Student: The target is a Cro/Cl family transcriptional regulator from Enterobacterales.

Target sequence: MKPVIKTKITGLATKSEIARRIGVKPQAVHQWMLKHIPPYQVIPFCAALEWSVTPHQVDPVLYPNPNDGLPAELHGSSAAA

Starting nanobody: QVQLQESGGGLVQAGGSLRLSCTASGRTSDIYWMGWFRQAPGKDREFVAAIVWNTGITDNAGSVKGRFTISRDNAKNTVYLQMNSLKPEDTAVYYCAAMVISYGSSYTLRQYWGQGTQVTVSS

Computed backbone of the complex, before any changes:
């Protein structure tokens, strides 16, 4: 995950609040931010941030295209993709 | 809204194998991942393995990698944990878990848990 995306995430919610929304311990979210988000948690993580970051921004290896993993209603027609 | 039922636990000698099953019922259409956690006496519950339901992407804890395999049967709403090369330190209550993502007026995340099944590995 690029540093600019990490900075954006910390501006959106605390690690404790993200953890509460997902149902994990805050220490888990802390470790994810230091290393990587487990593959099975990428979508829940984005959903917990109300899609203010995308799966592509969070894990571009697993989600190589900008709309990968996004709900269909958020796909690019209203945004400059 | 989602009920989870585990089966397949028991007593096994070190080096042996067990297969756990967990079947989901109720409002299963919004399940995003299913998986397994475990809790040994006096320890915190820890992640074991998970599978993303629609894609089949899997993740395993480092301590069980290469020994445990998670799989699914979509038609039966069932997840399996094949546990090989079992060690006494694998002794724990194993809990099935599921993550539901609802796309209503806001995106809602909810975890559901089974009752647990005991796995005991004797030396």
């Amino acid at each position: 995950m690029k540093p600019v995306i990490k900075t954006k995430i910390t501006g959106l919610a605390t690690k404790s609040e993200i953890a509460r929304r997902i149902g994990v311990k805050p220490q888990a979210v802390h470790q994810w931010m230091l290393k990587h988000i487990p593959p099975y948690q990428v979508i829940p993580f984005c959903a917990a941030l109300e899609w203010s970051v995308t799966p592509h921004q969070v894990d571009p290896v697993l989600y190589p295209n900008p709309n990968d993993g996004l709900p269909a209603e958020l796909h690019g027609s209203s945004a400059a993709a | 809204q989602v009920q989870l039922q585990e089966s397949g636990g028991g007593l096994v000698q070190a080096g042996g194998s067990l297969r756990l099953s967990c079947t989901a019922s109720g409002r299963t259409s919004d399940i995003y991942w299913m998986g397994w956690f475990r809790q040994a006496p006096g320890k915190d519950r820890e992640f074991v393995a998970a599978i993303v339901w629609n894609t089949g992407i899997t993740d395993n804890a480092g301590s069980v990698k290469g020994r445990f395999t998670i799989s699914r049967d979509n038609a039966k709403n069932t997840v399996y944990l094949q546990m090989n090369s079992l060690k006494p330190e694998d002794t724990a209550v194993y809990y099935c878990a599921a993550m539901v993502i609802s796309y209503g007026s806001s995106y809602t995340l909810r975890q559901y848990w089974g009752q647990g099944t005991q796995v005991t590995v004797s030396s």

Tutor: All structures and binding outcomes here are computed predictions, not measurements.

Student: Numbering sequentially along each chain, the first mutant is I101T. The binder's Ile101, in CDR3, rests against target Pro44. Is the interaction likely to be reinforced?

Tutor: No, likely severely undermined, and the model cannot place the binder reliably. Threonine is smaller and more polar, so it probably covers the proline ring poorly. The starting design remains the running best.

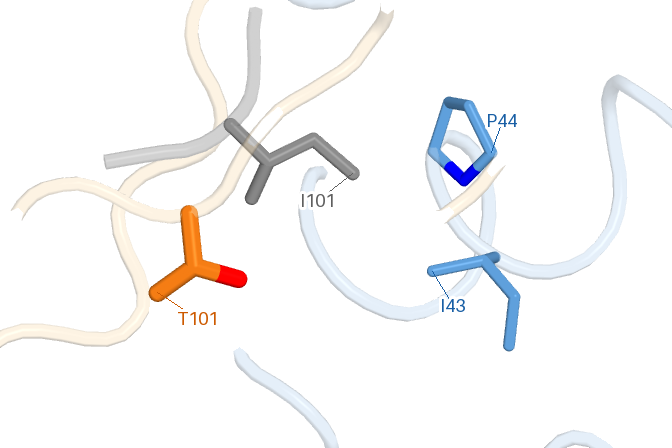
I101T beside target Ile43 and Pro44, with the old side chain gray, the new one orange and target residues blue. Dashes in these pictures mark polar contacts in a single prediction; the description keeps to bonds found in a majority of the models.

Student: In CDR2, Ile57 touches target Leu62, while Ser106 in CDR3 has no lasting contact. Is binding better after I57L+S106K, or not?

Tutor: Better, the prediction says, and this becomes the running best. Leu57 keeps target Leu62 and also reaches Pro39, while Lys106 finds no regular partner. Leucine's branching may suit that nonpolar patch, though the two substitutions cannot be separated.

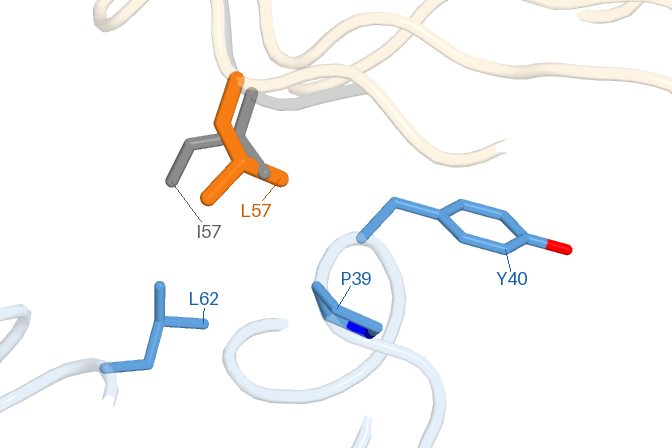
I57L with target Pro39, Tyr40 and Leu62.

Student: Tyr107 in CDR3 only grazes target Ala47 in the running best. Does Y107F weaken the interaction?

Tutor: Yes, it is predicted to weaken it greatly. Phe107 meets target Ile43, Ala47, Trp51 and Pro71, but the binder shifts. Its Tyr32 gains hydrogen bonds, while Tyr32 and Ile101 both leave target Pro44, and Met99 leaves target Ile22. The new contacts apparently fail to repay those losses, so we keep tyrosine.

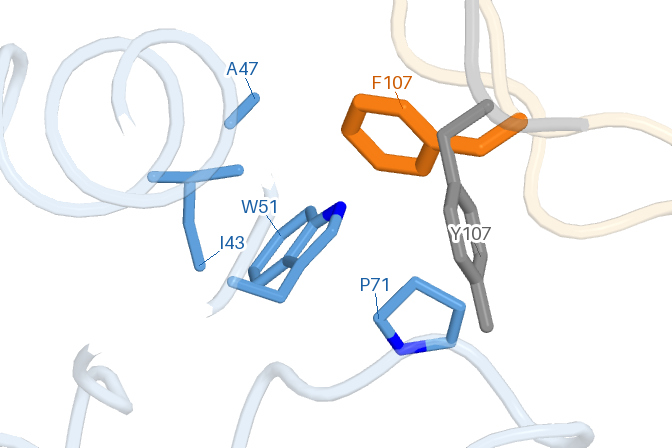
Y107F with target Ile43, Ala47, Trp51 and Pro71, the old binder overlaid on the new pose.

Student: Neither Lys106 nor Thr108 in CDR3 touches the target consistently. How would you characterise K106G+T108R?

Tutor: Heavily impaired binding, as modelled, so the pair is dropped. Neither new residue engages the target, and the salt bridge from framework Asp44 to target Lys25 disappears. An altered loop shape is possible, but the local contacts offer no explanation.

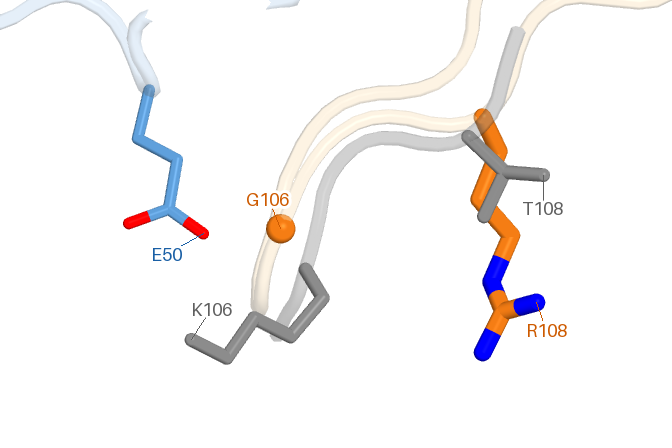
K106G+T108R near target Glu50.

Student: Tyr32 in CDR1 lies against target Ile43 and Pro44. What does Y32V do to complex formation?

Tutor: Complex formation is predicted to be favoured, giving a new running best. Val32 keeps both contacts, the binder's Trp33 gains target Pro44, and Ile101 moves from that proline to target Ala47. A compact hydrophobic side chain seems sufficient here and may let its neighbours settle against the helix.

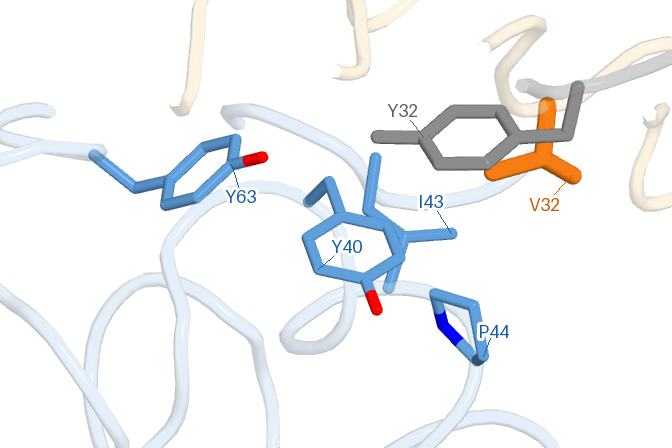
Y32V with target Tyr40, Ile43, Pro44 and Tyr63.

Student: The binder's Tyr107 now leans on target Trp51. What is the expected affinity change for Y107W?

Tutor: None to speak of is expected. Trp107 spreads across target Glu50, Trp51 and Leu74, so the larger ring fits, but wider contact alone brings no evident gain. The running best stands.

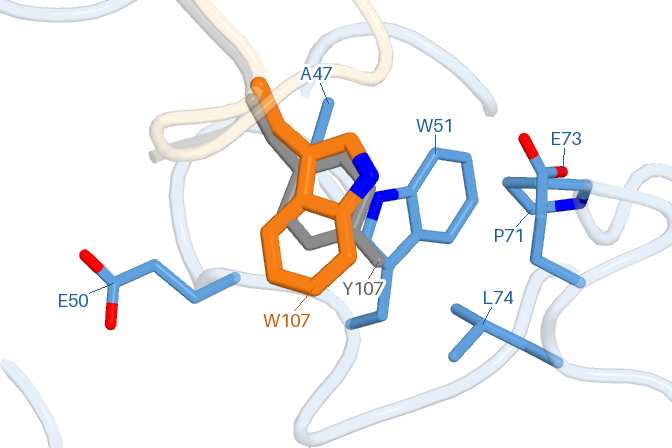
Y107W with target Glu50, Trp51 and Leu74.

Student: Trp33 in CDR1 touches target Tyr40 and Pro44, and Val52 in CDR2 also touches Tyr40. Is the interaction likely to be reinforced by W33A+V52P?

Tutor: No, likely badly undermined, with no dependable binding arrangement, so neither is kept. Alanine removes a broad ring from beside target Tyr40, and proline may distort CDR2. Either could be responsible.

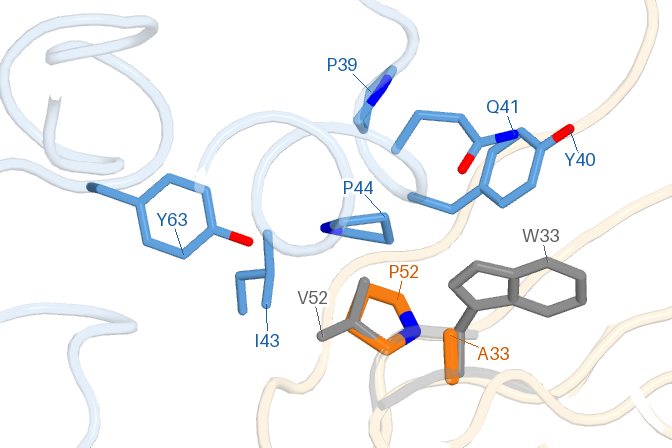
W33A+V52P overlaid on the earlier pose, near target Tyr40 and Pro44.

Student: Asp59 in CDR2 sits against target Pro39 and Tyr40. Leu109 in CDR3 contacts target Ile22, Pro44, Ala47 and Ala48. Is binding better after D59L+L109I, or not?

Tutor: Not better. It is predicted to be far worse, the model settles on no convincing complex, and both are discarded. Position 59 loses its charge, while isoleucine branches nearer the backbone and may fit leucine's hollow poorly. Their shares are unknown.

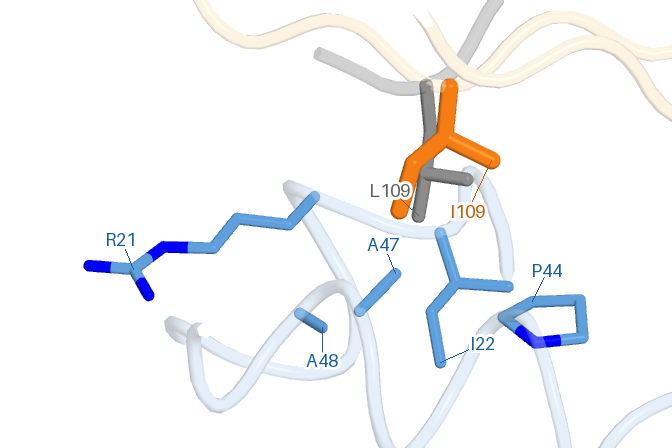
L109I with target Ile22, Pro44, Ala47 and Ala48.

Student: The binder's Trp33 touches target Tyr40 and Pro44, and Ala50 in CDR2 adjoins the same tyrosine. Does W33L+A50K weaken the interaction?

Tutor: Yes, drastically in the prediction, which again leaves the binder's placement uncertain. Leucine offers less surface than tryptophan, and lysine puts a long, charged chain where a methyl group sat. Both plausibly spoil the pocket for target Tyr40, and neither is retained.

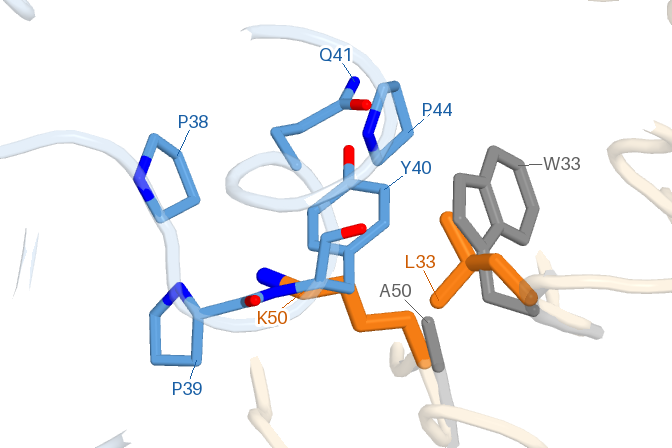
W33L+A50K overlaid on the earlier pose, near target Tyr40 and Pro44.

Student: Back to the binder's Asp59, beside target Pro39 and Tyr40. How would you characterise D59N alone?

Tutor: Severely impaired binding is predicted, with no trustworthy pose, so aspartate stays. Asparagine is nearly the same size, which suggests that the charge or hydrogen-bonding pattern matters. No salt bridge to the target is seen there, so the contacts leave the reason open.

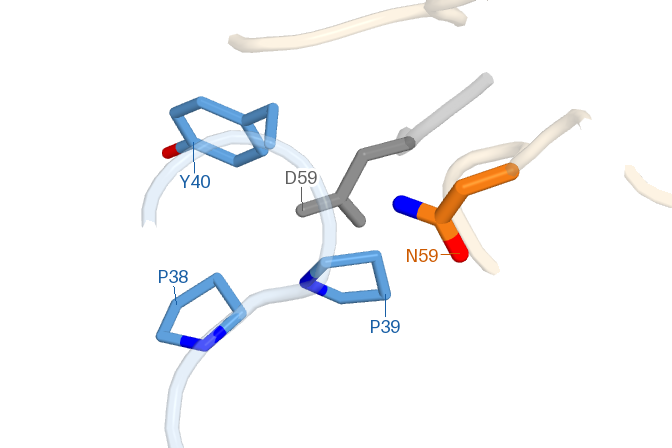
D59N with target Pro38, Pro39 and Tyr40.

Student: Gly104 in CDR3 has no regular partner on the target. What does G104R do to complex formation?

Tutor: It is predicted to leave complex formation essentially unaffected. Arg104 finds no partner either, probably because it lies away from the target. The binder's Trp33 gains a hydrogen bond to the backbone of target Tyr40, without evident benefit, and the running best is unchanged.

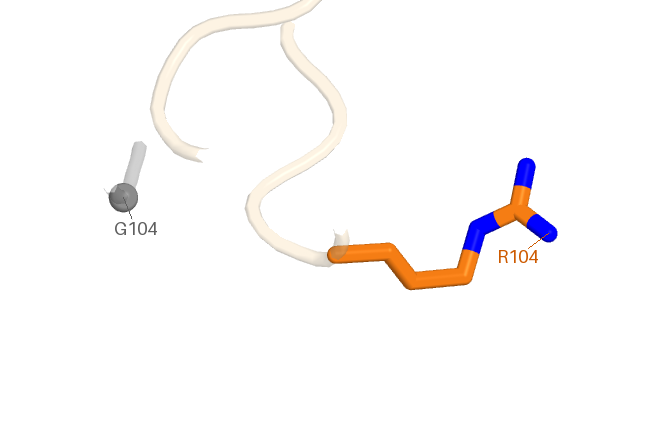
G104R, with the old binder overlaid on the new pose and no target residue near enough to draw.

Student: In CDR3, Tyr103 touches target Trp51 and Pro71, and Tyr107 touches that same Trp51. What is the expected affinity change for Y103K+Y107W?

Tutor: An increase is expected, making this the running best. Lys103 forms a salt bridge with target Glu73. Trp107 covers target Glu50, Trp51, Pro71 and Glu73, and makes a backbone hydrogen bond with Glu50. Elsewhere, Ile101 gains target Ile43 and Pro44, Val32 loses that proline, and Gln111 bonds to the backbone of target Ile22. Since Y107W alone changes little, the gain probably needs the lysine, perhaps both for its charge and for the room it leaves the tryptophan.

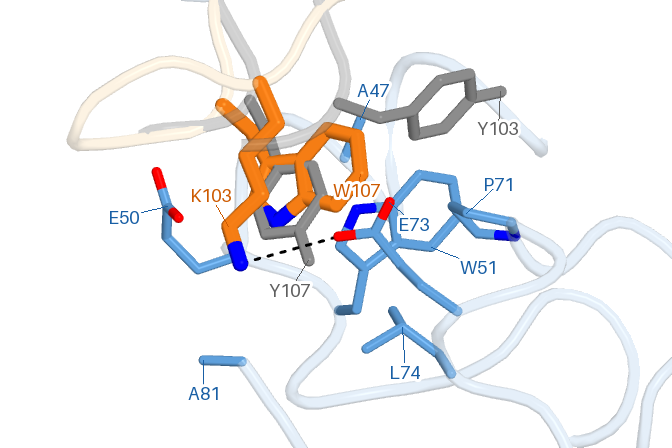
Y103K+Y107W with target Glu50, Trp51, Pro71 and Glu73.

Student: The binder's Ala50 adjoins target Tyr40, and Ile101 now spans target Ile43, Pro44 and Ala47. Is the interaction likely to be reinforced by A50T+I101L?

Tutor: No, likely undermined, so we keep neither. Thr50 still touches target Tyr40, but Asp59 loses it. Leu101 trades target Ile43 and Pro44 for Trp51, and Gln111 loses its hydrogen bond. Crowding at the tyrosine or a looser grip on the helix could each contribute.

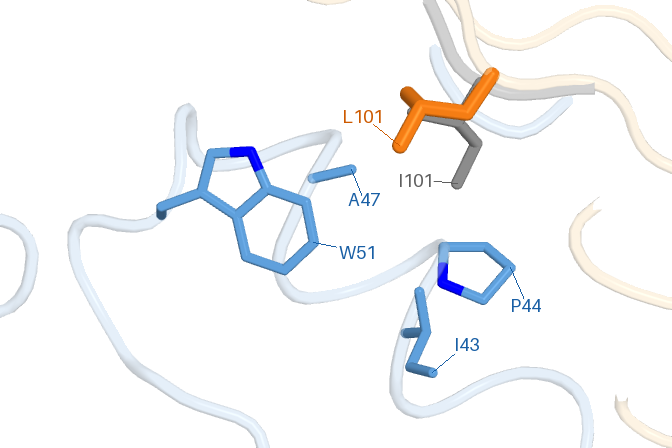
I101L with target Ile43, Pro44, Ala47 and Trp51.

Student: In CDR2, Leu57 touches target Leu62, and Asp59 touches target Pro39 and Tyr40. Is binding better after L57M+D59L, or not?

Tutor: Not better. The prediction is much worse, and the pair is set aside. Met57 contacts target Pro39 and Leu62, Leu59 keeps both of aspartate's partners, and a few contacts appear elsewhere, so the contacts don't explain it. Every mutant so far that replaces Asp59 fares badly, which casts suspicion there without clearing methionine.

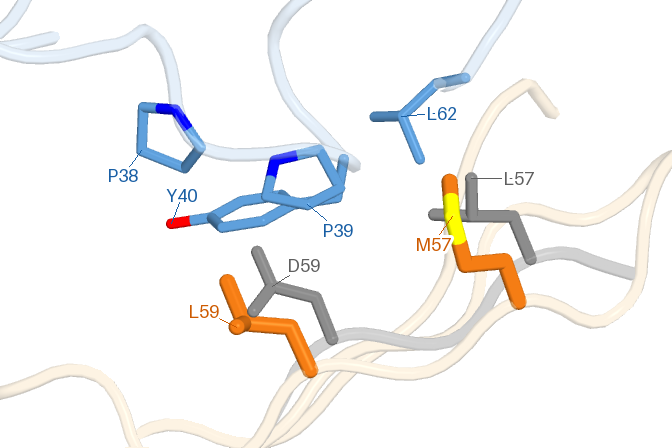
L57M+D59L with target Pro39, Tyr40 and Leu62.

Student: The binder's Lys106 just brushes target Glu50. Does K106G weaken the interaction?

Tutor: No, the predicted interaction is essentially unaffected, and the running best stands. Gly106 brushes target Glu50 too, although Trp107 loses its backbone hydrogen bond. The lysine seems dispensable, hinting that I57L and T108R drove the earlier paired results, though the surrounding sequence has since changed.

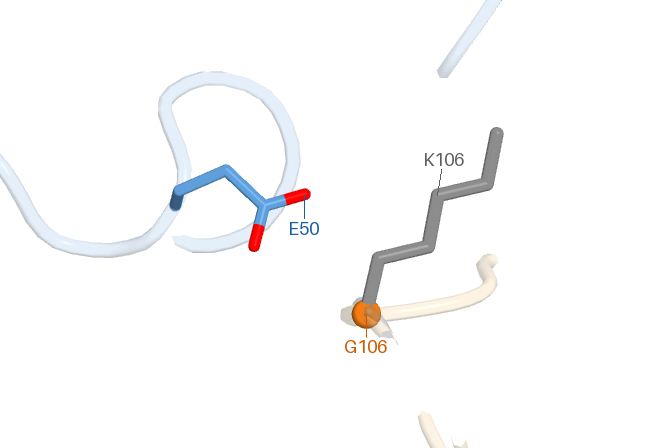
K106G near target Glu50.

Student: How would you characterise I101R, given that the binder's Ile101 sits on target Ile43, Pro44 and Ala47?

Tutor: Greatly impaired binding, by prediction, so isoleucine stays. Arg101 makes a salt bridge with target Glu73 but abandons the nonpolar patch. Trp107 loses that glutamate and its backbone hydrogen bond, and Leu109 loses target Ala48. As with threonine, the likely cost is poorer hydrophobic coverage, which a salt bridge does not offset.

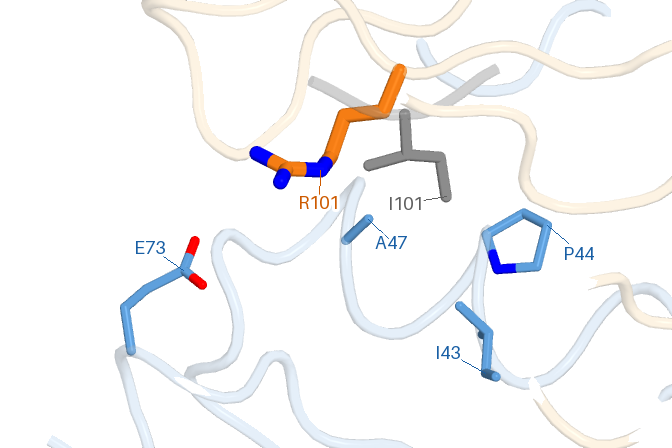
I101R with target Ile43, Pro44, Ala47 and Glu73.

Student: The binder's Val32 touches target Ile43, and Leu109 nestles among target Ile22, Pro44, Ala47 and Ala48. What does V32I+L109Y do to complex formation?

Tutor: Complex formation is predicted to be strongly disfavoured, and neither is carried forward. Ile32 adds target Gly69, while Tyr109 gains target Ile43 but loses Ile22 and Ala48. The binder shifts, so its Ala50, Val52 and Asp59 all leave target Tyr40, which meets framework Phe37 instead. Tyrosine may be too bulky for the hollow, though its effect is not isolated.

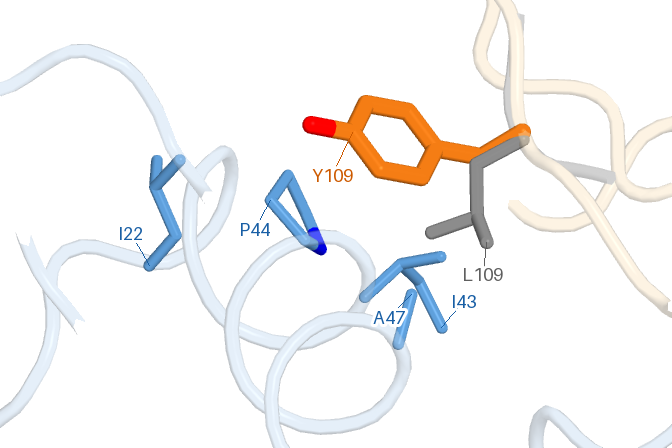
V32I+L109Y, showing Tyr109 with target Ile22, Ile43, Pro44 and Ala47, the old binder overlaid on the new pose.

Student: The binder's Trp107 covers target Glu50, Trp51, Pro71 and Glu73, with a backbone hydrogen bond to Glu50. What is the expected affinity change for W107L?

Tutor: A decrease is expected, so tryptophan stays. Leu107 hardly reaches target Trp51, Ile101 slips off target Ile43 and Pro44, and Gln111 loses its hydrogen bond. Leucine is probably too small to span this surface and brace the loop.

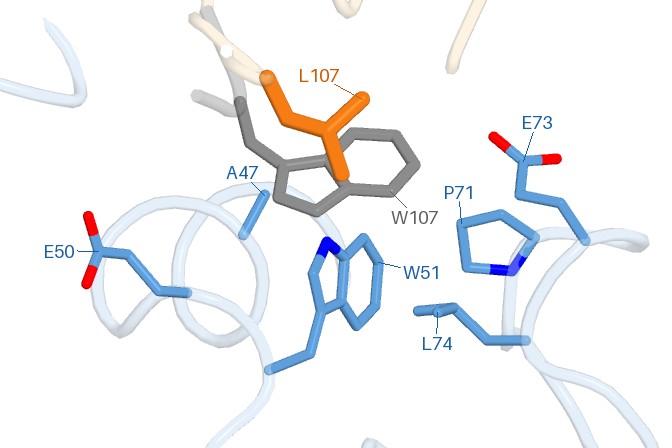
W107L with target Glu50, Trp51, Pro71 and Glu73.

Student: Which design is best overall?

Tutor: The one carrying Y32V+I57L+Y103K+S106K+Y107W. It is predicted to bind far better than the start, and its interface is modelled with confidence.

Final nanobody: QVQLQESGGGLVQAGGSLRLSCTASGRTSDIVWMGWFRQAPGKDREFVAAIVWNTGLTDNAGSVKGRFTISRDNAKNTVYLQMNSLKPEDTAVYYCAAMVISKGSKWTLRQYWGQGTQVTVSS

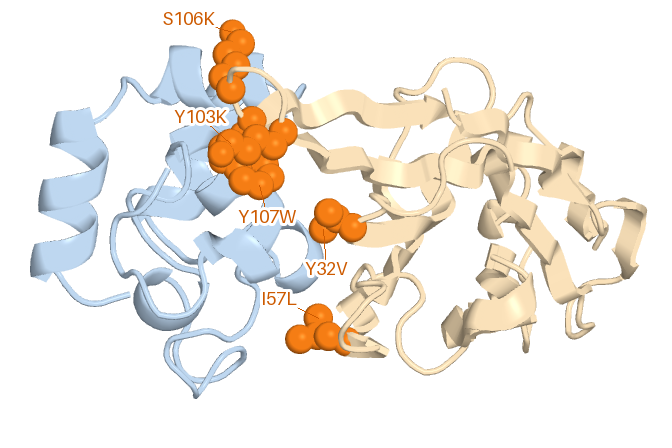
The whole final complex, target pale blue and binder pale orange, with side chains that differ from the start as orange spheres.

Student: What does this target want from a binder?

Tutor: The predictions favour a close pocket around target Tyr40, built from the binder's Trp33, Phe47, Ala50, Val52 and Asp59. Aspartate is the clearest requirement there, since even asparagine fares badly. Paired substitutions also argue for keeping the large ring at 33 and a small residue at 50. Nearby, Leu57 suits target Leu62.

Target Ile43, Pro44, Ala47 and Ala48, together with Ile22, favour aliphatic side chains: the binder's Val32, Met99, Ile101 and Leu109. At the edge, the preference is for Lys103 facing target Glu73, combined with Trp107 across target Glu50, Trp51 and Pro71. Binder positions 104 and 106 look more tolerant.

The predictions argue against polar or charged residues at 101, against phenylalanine or leucine at 107 and, less certainly, against replacing Leu109 or putting arginine at 108. They also give little reward for new contacts that displace the packing on target Tyr40 and Pro44.